The target is the SprT-like domain-containing protein from Maribacter sp.

Target sequence: MKKKKIDIPIYGGDLTIYHSKTLKYVRKKHKLVSTNGFDAITFRTYAKNGYARYYLAFKKDVDAGIIAHEALHIVSFIFQDYKIKFQLKNDEPQCYLLEWIVKQVHEFIDEK

Starting nanobody, numbered sequentially along the chain: QVQLQESGGGLVQAGGSLRLSCAASGRTFSDYAMGWFRQAPGKEREFVATITSIGDKPYYTDSVKGRFTISRDNAKNTVYLQMNSLKPDDTAVYYCAAVQVFRIISLAPDGFRYWGQGTQVTVSS

Folding the sequences together gives this model.
């Protein structure tokens, strides 16, 4: 099991990425339910002071489509927590954040 | 943001029943998963029950299964905990909690963003 924690630029909070053979550790550690059969898990937690922590957990055999799908959930969580609307006229903020998350996942998966 | 207020706590003899209510105010109640936690003196806050935003799949800690029922009324922005067959070990401050979820629910206290002030439940032997 590999994990990496990264501060989120601009918005706040942090992102933890798990990469493992199974998701059993992540489910038990974070007391998650309704995750049976998932190849990837996206969720969040809150510290007492309101600080948000975001999580991506992947099995070893996930593809780029699954990574992008779960990364978009993180963008949505961040925008929701910071009360930012997705805008069609100006979509670069969500596009850049999504790009950054996907890059962090790929760098992490490629680490020895 | 959501404000939560519990009610319905009190003193009851073992074997008795209580119904707790949690009134929610603020943004759309139907977008939130709701939960009940409890904290006995000297112990950490522990999960009791949770219900999805659409009300279709409750989860319970093992010690309350078959005795407690969580439910929600989205028209009234209220979540309930019906507590039957109460035991002295059920004595605690009961807290209502809420979080916006899409699919995945954490049963840990840090999985919930908004909290009520708590209501005392005391079960005498």
């Amino acid at each position: 099991m590999k994990k990496k924690k990264i501060d989120i630029p601009i918005y706040g909070g942090d992102l933890t990425i798990y990469h493992s053979k199974t998701l059993k550790y992540v489910r038990k550690k974070h007391k998650l339910v309704s995750t049976n059969g998932f190849d990837a898990i996206t969720f969040r937690t809150y510290a007492k002071n309101g600080y948000a922590r975001y999580y991506l957990a992947f099995k070893k055999d996930v593809d780029a489509g699954i990574i992008a799908h779960e990364a978009l959930h993180i963008v949505s969580f961040i925008f929701q927590d910071y009360k930012i609307k997705f805008q069609l006229k100006n979509d670069e903020p969500q596009c850049y954040l999504l790009e950054w998350i996907v890059k962090q996942v790929h760098e992490f998966i490629d680490e020895k | 943001q959501v404000q939560l207020q519990e009610s319905g706590g009190g003193l009851v003899q073992a074997g008795g029943s209580l119904r707790l209510s949690c009134a929610a105010s603020g943004r759309t109640f139907s977008d939130y998963a709701m939960g009940w936690f409890r904290q006995a003196p000297g112990k950490e806050r522990e999960f009791v029950a949770t219900i999805t935003s659409i009300g279709d799949k409750p989860y319970y800690t093992d010690s309350v299964k078959g005795r407690f029922t969580i439910s929600r009324d989205n028209a009234k922005n209220t979540v309930y905990l019906q507590m039957n067959s109460l035991k002295p070990d059920d004595t605690a401050v009961y807290y209502c909690a809420a979080v916006q979820v899409f699919r995945i629910i954490s049963l840990a206290p840090d999985g919930f963003r908004y909290w009520g002030q708590g209501t005392q439940v005391t079960v005498s032997s």

All structures and binding changes here come from computer predictions rather than laboratory measurements.

## Round 1: position 105

Swapped into the starting nanobody, I105K severely impairs predicted binding. The original isoleucine, in the binder's CDR3 loop, rests against target V33 and forms a backbone hydrogen bond with it. With lysine, the model finds no reliable placement, plausibly because a charged side chain makes a poor partner for valine.

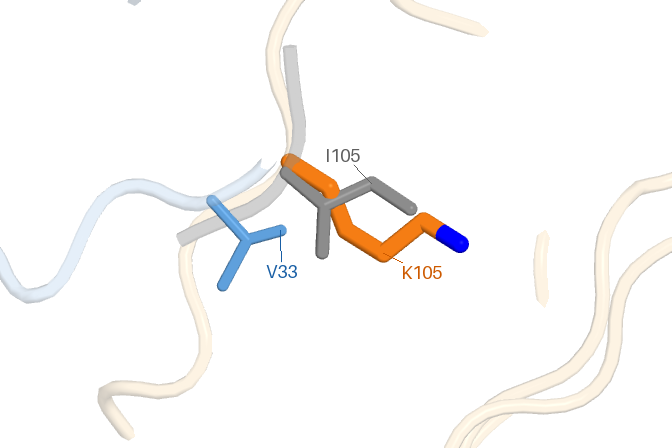
I105K beside target V33, with the old side chain gray, the new one orange and target residues blue. In every panel, a dashed line is a polar contact in that particular model; the text goes by what most predictions agree on, which may be fewer bonds.

## Round 2: positions 105, 106, 107 and 110

With I105T, S106G, L107G and D110Y, the binder is likely far looser than the baseline. The original residues hydrogen-bond to the backbone of target V33, H30, K31 and Y46, respectively. The variant's position is uncertain; the glycines may make this stretch too flexible.

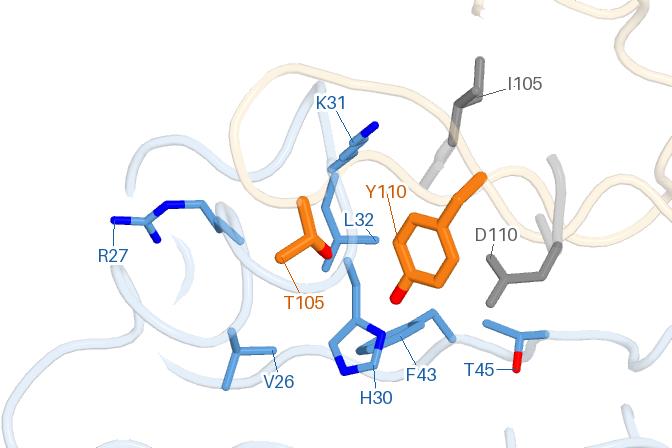
D110Y and I105T, overlaid on the earlier pose, near target H30, K31, L32, F43 and T45.

## Round 3: positions 100, 103, 105 and 108

The predicted consequence of Q100S, R103N, I105V and A108G is weakened binding. Binder S100 keeps its hydrogen bonds to target R44 and Q80, but the shorter side chains at 100, 103 and 105 give up packing against target Q80, F38 and V33. That lost surface may explain the decline.

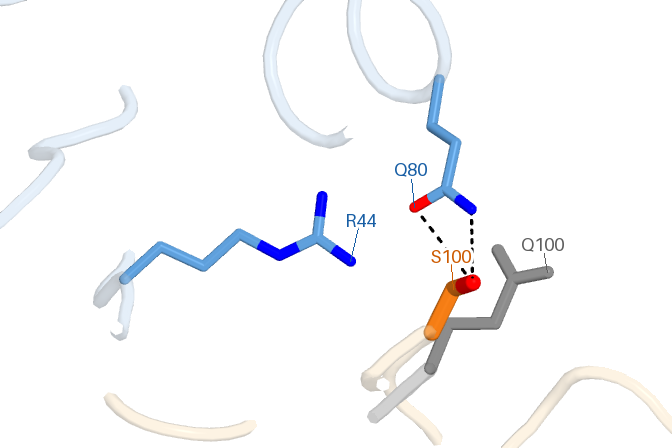
Q100S with target R44 and Q80.

## Round 4: positions 99, 100, 102 and 105

Introduced together, V99N, Q100D, F102P and I105V impair modelled binding. Binder D100 loses target Q80, proline abandons the phenylalanine's contact with target F77, and binder R103 leaves F38. Binder V105 reaches target L32, apparently without making up the difference.

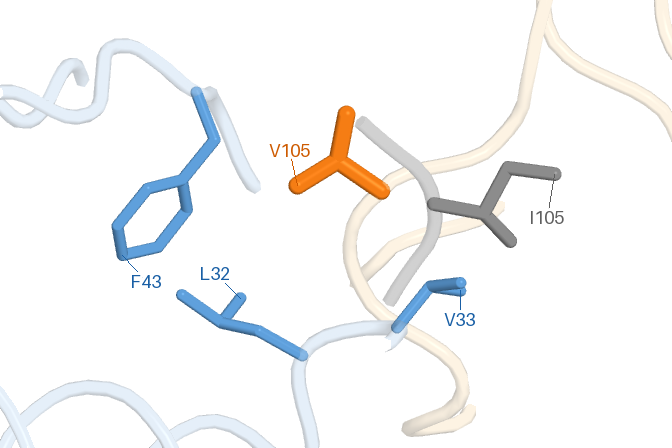
I105V among target L32, V33 and F43.

## Round 5: positions 104 and 110

The variant carrying I104V and D110L is likely much looser than the baseline. Binder I104 sits among target L32, T35, F38 and I41, while binder D110 lies against target T45 and bonds to Y46. No dependable complex emerges, and either substitution could be responsible.

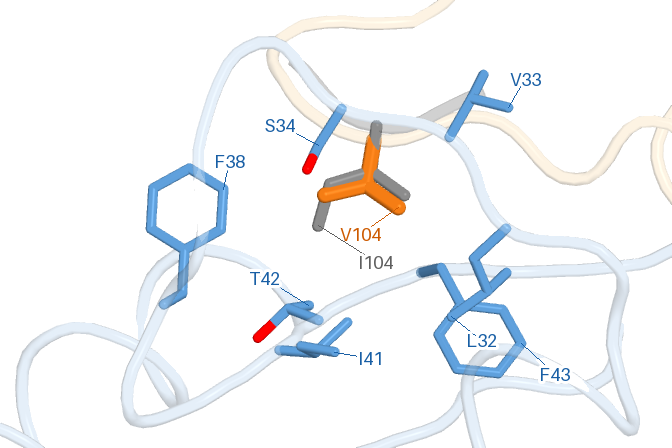
I104V surrounded by target L32, F38, I41 and F43.

## Round 6: positions 59, 100, 106 and 107

Y59W, Q100D, S106D and L107Y bring greatly weakened predicted binding. In the baseline, Y59 in CDR2 and L107 in CDR3 both lean on target V33. Larger rings might crowd that spot, but the variant cannot be placed well enough to tell.

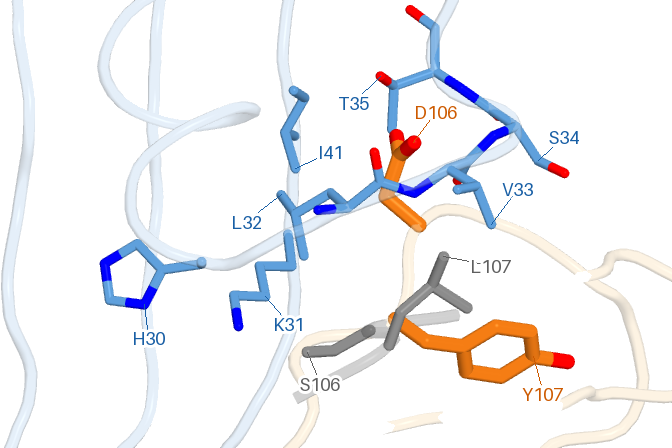
S106D and L107Y, overlaid on the earlier pose, near target H30, K31, L32 and V33.

## Round 7: positions 59, 103, 108 and 110

Swapped into the baseline, Y59F, R103N, A108D and D110S boost predicted binding, and all are carried forward. Where alanine only grazed the target, binder D108 forms a salt bridge with target K31. Binder F59 gives up a hydrogen bond to target S34 but stays against V33, N103 still meets F38, and S110 keeps the backbone bond to Y46.

Elsewhere, binder K57 reaches target T35 and binder F102 reaches H73. The new charge pair is an attractive explanation, though no variant tests it alone.

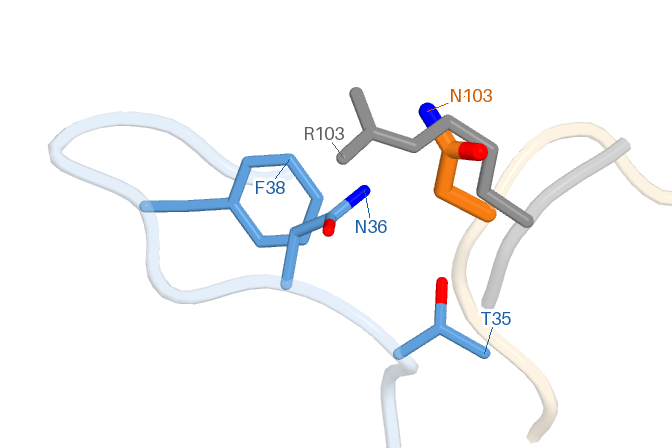
R103N beside target T35, N36 and F38.

## Round 8: positions 59 and 102

With F59R and F102R, the binder is likely far looser than the new baseline. Binder R59 still touches target V33. However, binder F102 lay across H73, S76 and F77 on a target helix, and arginine retains only H73. A flexible, charged chain probably covers this aromatic patch less well than a ring.

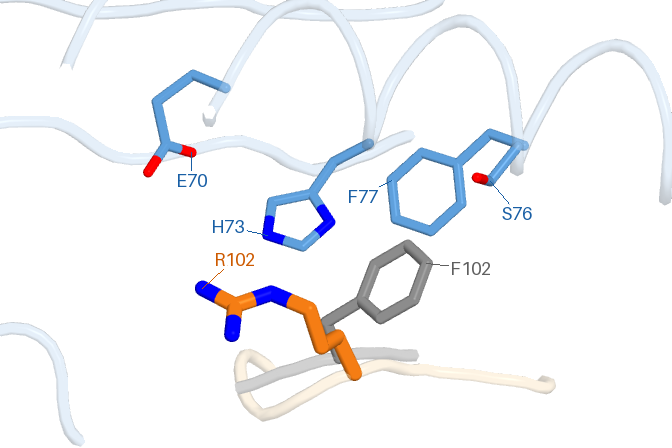
F102R facing target E70, H73, S76 and F77.

## Round 9: positions 59 and 104

The computed consequence of F59I and I104R is greatly weakened binding. The binder's ring against target V33 is removed, and a charge replaces the isoleucine among target L32, F38 and I41. Burying arginine there could be costly, although no trustworthy structure confirms this.

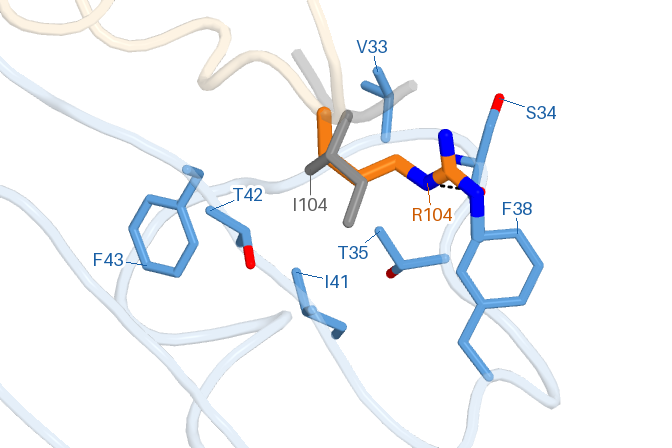
I104R near target V33, F38, I41 and F43.

## Round 10: position 102

On its own, F102Y impairs predicted binding. The binder's tyrosine stays against target H73 and F77 but loses S76. Its hydroxyl finds no hydrogen-bond partner on the target, so in this setting it may simply disturb the ring's fit.

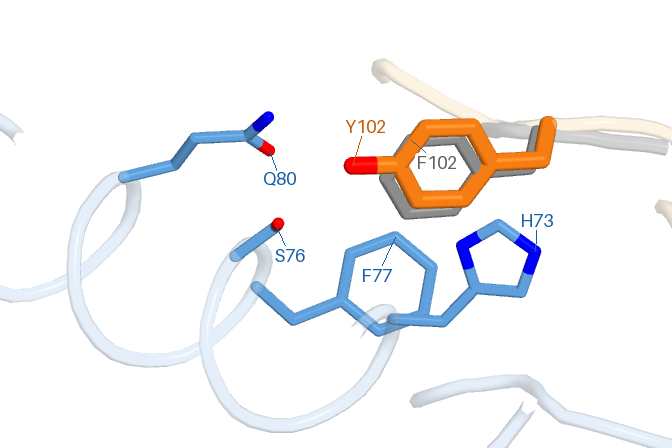
F102Y with target H73, S76, F77 and Q80.

## Round 11: position 104

With I104A, the binder is likely tighter, and this variant becomes the baseline. Alanine gives up the hydrophobic contacts with target L32, F38 and I41 and sits against S34. Next door, binder N103 gains hydrogen bonds to target E70 and the backbone of T42, while binder I54 replaces K57 against target T35.

This substitution comes alone, so it earns the credit. Removing bulk presumably lets the loop settle where its neighbor can make better polar contacts.

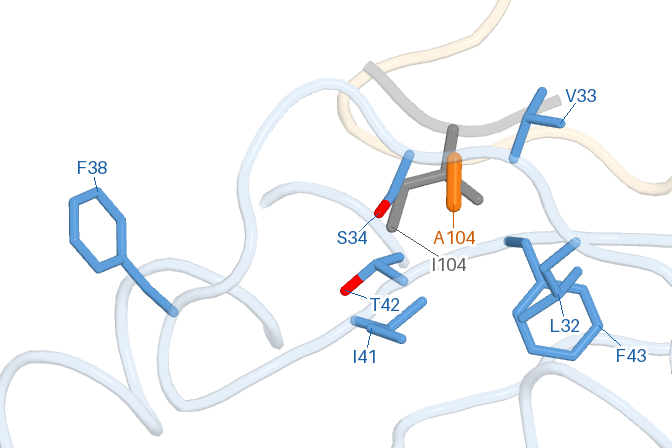
I104A among target L32, S34, F38 and I41.

## Round 12: positions 103, 106, 107 and 111

N103H, S106N, L107E and G111T lead to much weaker modelled binding, with no settled pose. They replace the binder asparagine bonded to target T35, T42 and E70, the serine bonded to H30, and the leucine against V33. With so many anchors disturbed, the blame cannot be divided.

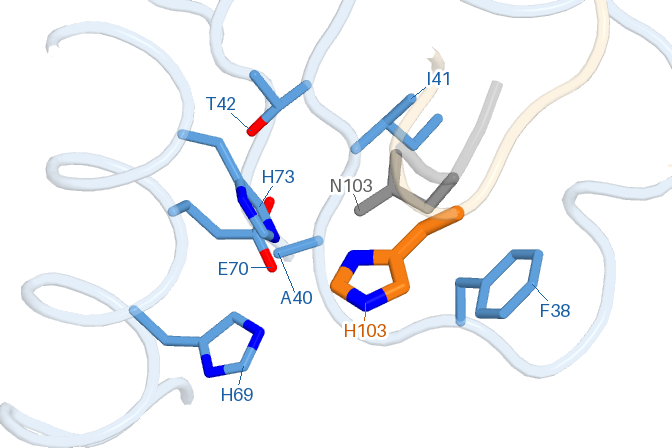
N103H near target I41, T42, E70 and H73.

## Round 13: positions 102 and 113

Added to the baseline, F102Y and R113G boost predicted binding, and both are kept. This time binder Y102 covers target H73, S76 and F77, hydrogen-bonds to Q80, and bonds through its backbone to T35. Glycine gives up most of the arginine's contact with target Y46, while binder I105 picks up target T35 and binder I54 leaves it.

Why does tyrosine fare differently from round 10? The loop now carries both A104 and G113, and either could help the ring find a better position.

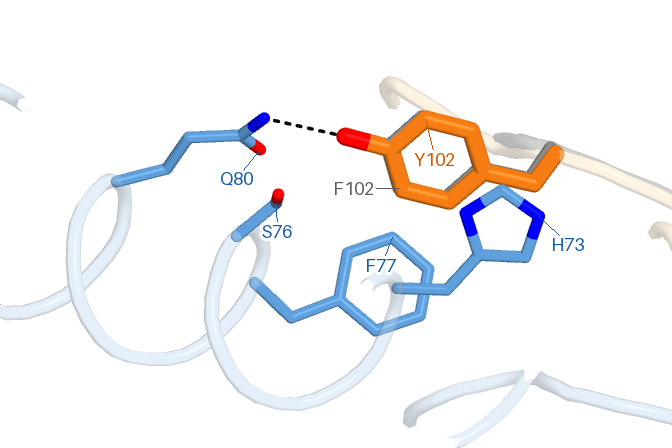
F102Y alongside target H73, S76, F77 and Q80.

## Round 14: positions 106, 110, 112 and 113

The variant with S106R, S110K, F112Y and G113D is likely far looser than the baseline. Binder R106 trades the hydrogen bond to target H30 for contact with L32. Binder K110 loses the backbone bond to target Y46, and binder Q100 loses its bond to R44. New contacts, including binder D113 against Y46, apparently fail to compensate.

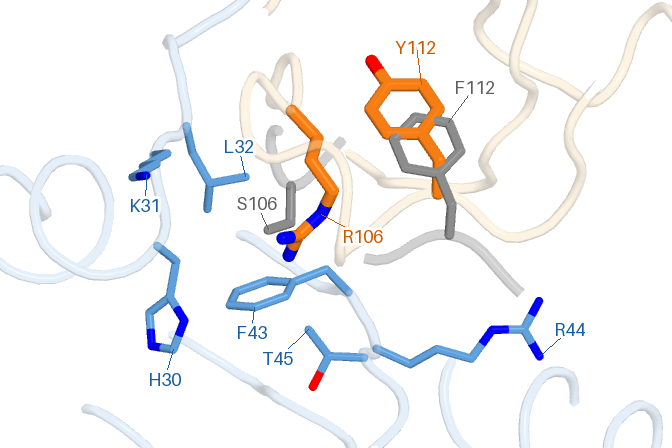
S106R and F112Y near target H30, L32, R44 and T45.

## Round 15: positions 104 and 107

The expected consequence of A104Y and L107N is sharply weakened binding. Tyrosine puts bulk back where the binder's alanine lightly brushes the target, and asparagine replaces the leucine against target K31 and V33. Crowding and lost hydrophobic contact are both plausible, but the modelled arrangement is unreliable.

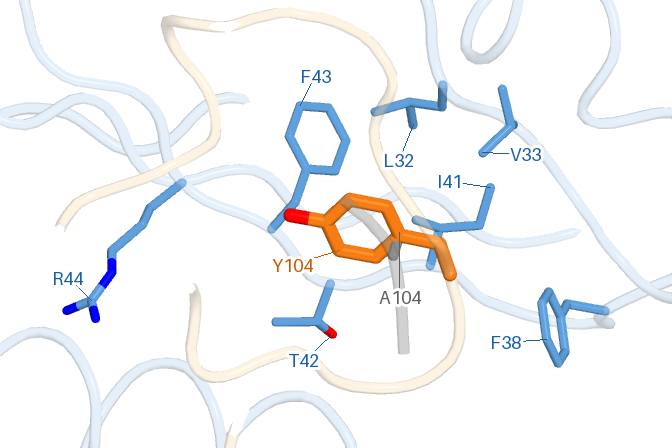
A104Y among target L32, F38, I41 and F43.

## Round 16: positions 57 and 113

Swapped into the baseline, K57N and G113W strongly impair predicted binding. Binder K57 has returned to target T35, lying against it and bonding to its backbone; the shorter asparagine hardly reaches. Tryptophan adds contact with target Y46 and G50, but binder I105 loses its packing against V33, suggesting a poorer fit along the loop.

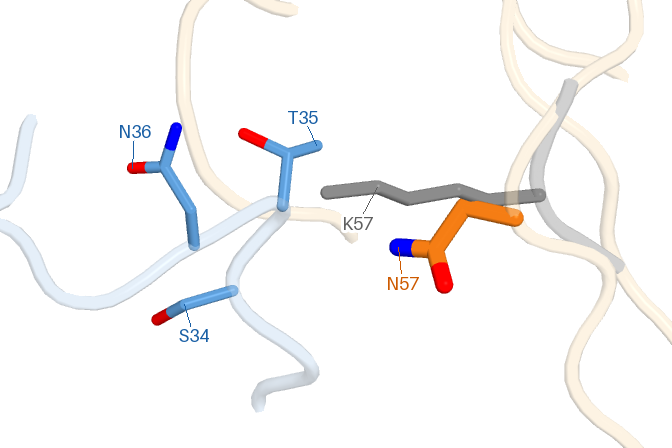
K57N beside target S34, T35 and N36.

## Round 17: positions 101, 106, 112 and 113

With V101M, S106W, F112M and G113E, the binder is likely much looser. Binder M101 and W106 both press against target L32 and F43, and binder E113 forms a salt bridge with R44. Yet the pose shifts, and hydrogen bonds from binder positions 100, 102 and 106 to target R44, T35 and H30 disappear. The added bulk may displace the loop.

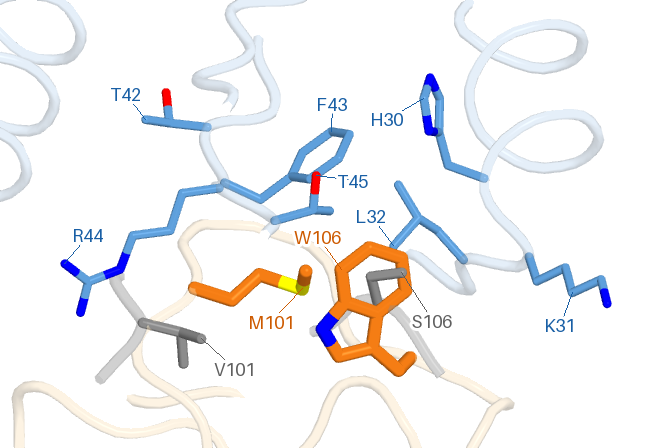
S106W and V101M near target H30, L32, F43 and T45.

## Round 18: positions 105 and 107

I105R and L107V result in far weaker computed binding, and the binder's placement becomes uncertain. Both original side chains cover target V33 while their backbones pair with V33 and K31. As in round 1, a positive charge at binder position 105 looks unsuitable, although the smaller valine may contribute too.

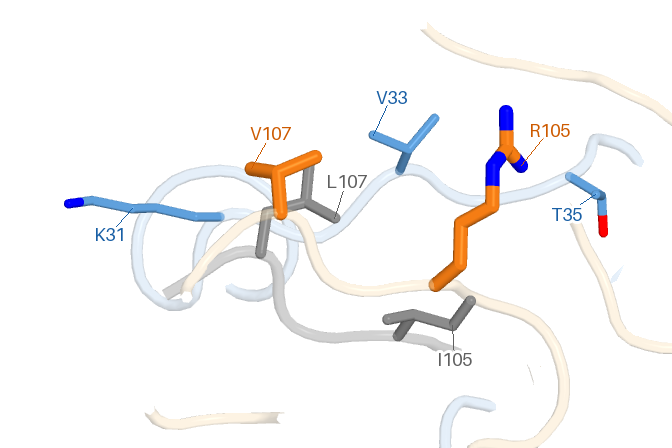
I105R and L107V with target K31, V33 and T35.

## Round 19: positions 59, 102, 105 and 113

Together, F59Y, Y102P, I105V and G113R severely impair predicted binding. Binder P102 still touches target H73 and F77 but loses the hydrogen bonds to T35 and Q80. Binder V105 keeps only its backbone bond to V33. These losses seem to outweigh the salt bridge from binder R113 to target D81.

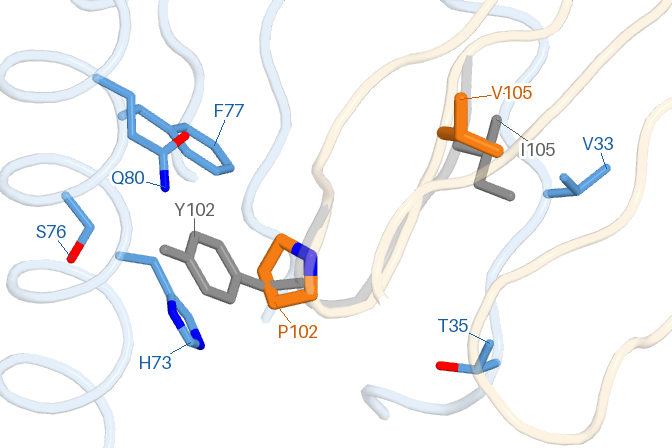
Y102P and I105V with target V33, T35, H73, F77 and Q80.

## What this target wants

The best design is the baseline from round 13, carrying Y59F, F102Y, R103N, I104A, A108D, D110S and R113G. It is predicted to bind far better than the starting nanobody, with a confidently modelled interface.

Final sequence: QVQLQESGGGLVQAGGSLRLSCAASGRTFSDYAMGWFRQAPGKEREFVATITSIGDKPFYTDSVKGRFTISRDNAKNTVYLQMNSLKPDDTAVYYCAAVQVYNAISLDPSGFGYWGQGTQVTVSS

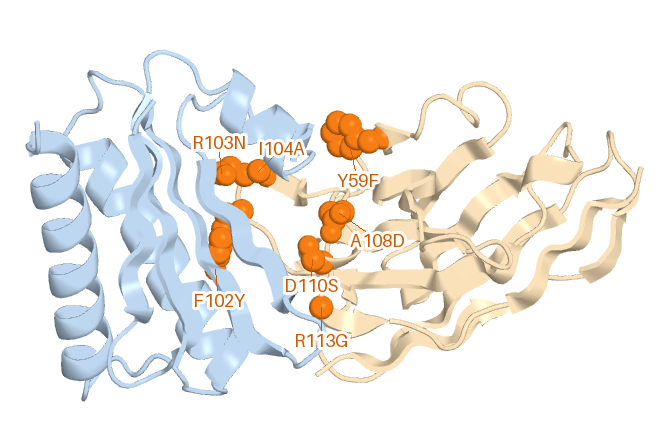
The final complex, with the target pale blue, the binder pale orange and the changed side chains as orange spheres.

The predictions favor a CDR3 that runs along target residues 30 to 35. Binder I105 and L107 supply backbone pairing and hydrophobic cover for target V33, supported by F59. A small polar S106 bonds to target H30, and an acidic D108 meets K31.

They also favor a small side chain at binder position 104, beside an N103 that bonds to target T35, T42 and E70. Position 102 suits an aromatic ring against target H73, S76 and F77, with tyrosine favored only in the design that also has A104 and G113. Binder K57, Q100 and S110 add hydrogen bonds to target T35, R44 and Y46.

The models argue against a positive charge at binder position 105. With less certainty, since these substitutions come in groups, they also disfavor shrinking 105, replacing L107, enlarging 104 or 106, and removing the ring at 102. Extra contacts appear to be a poor trade when they cost the loop its existing hydrogen bonds.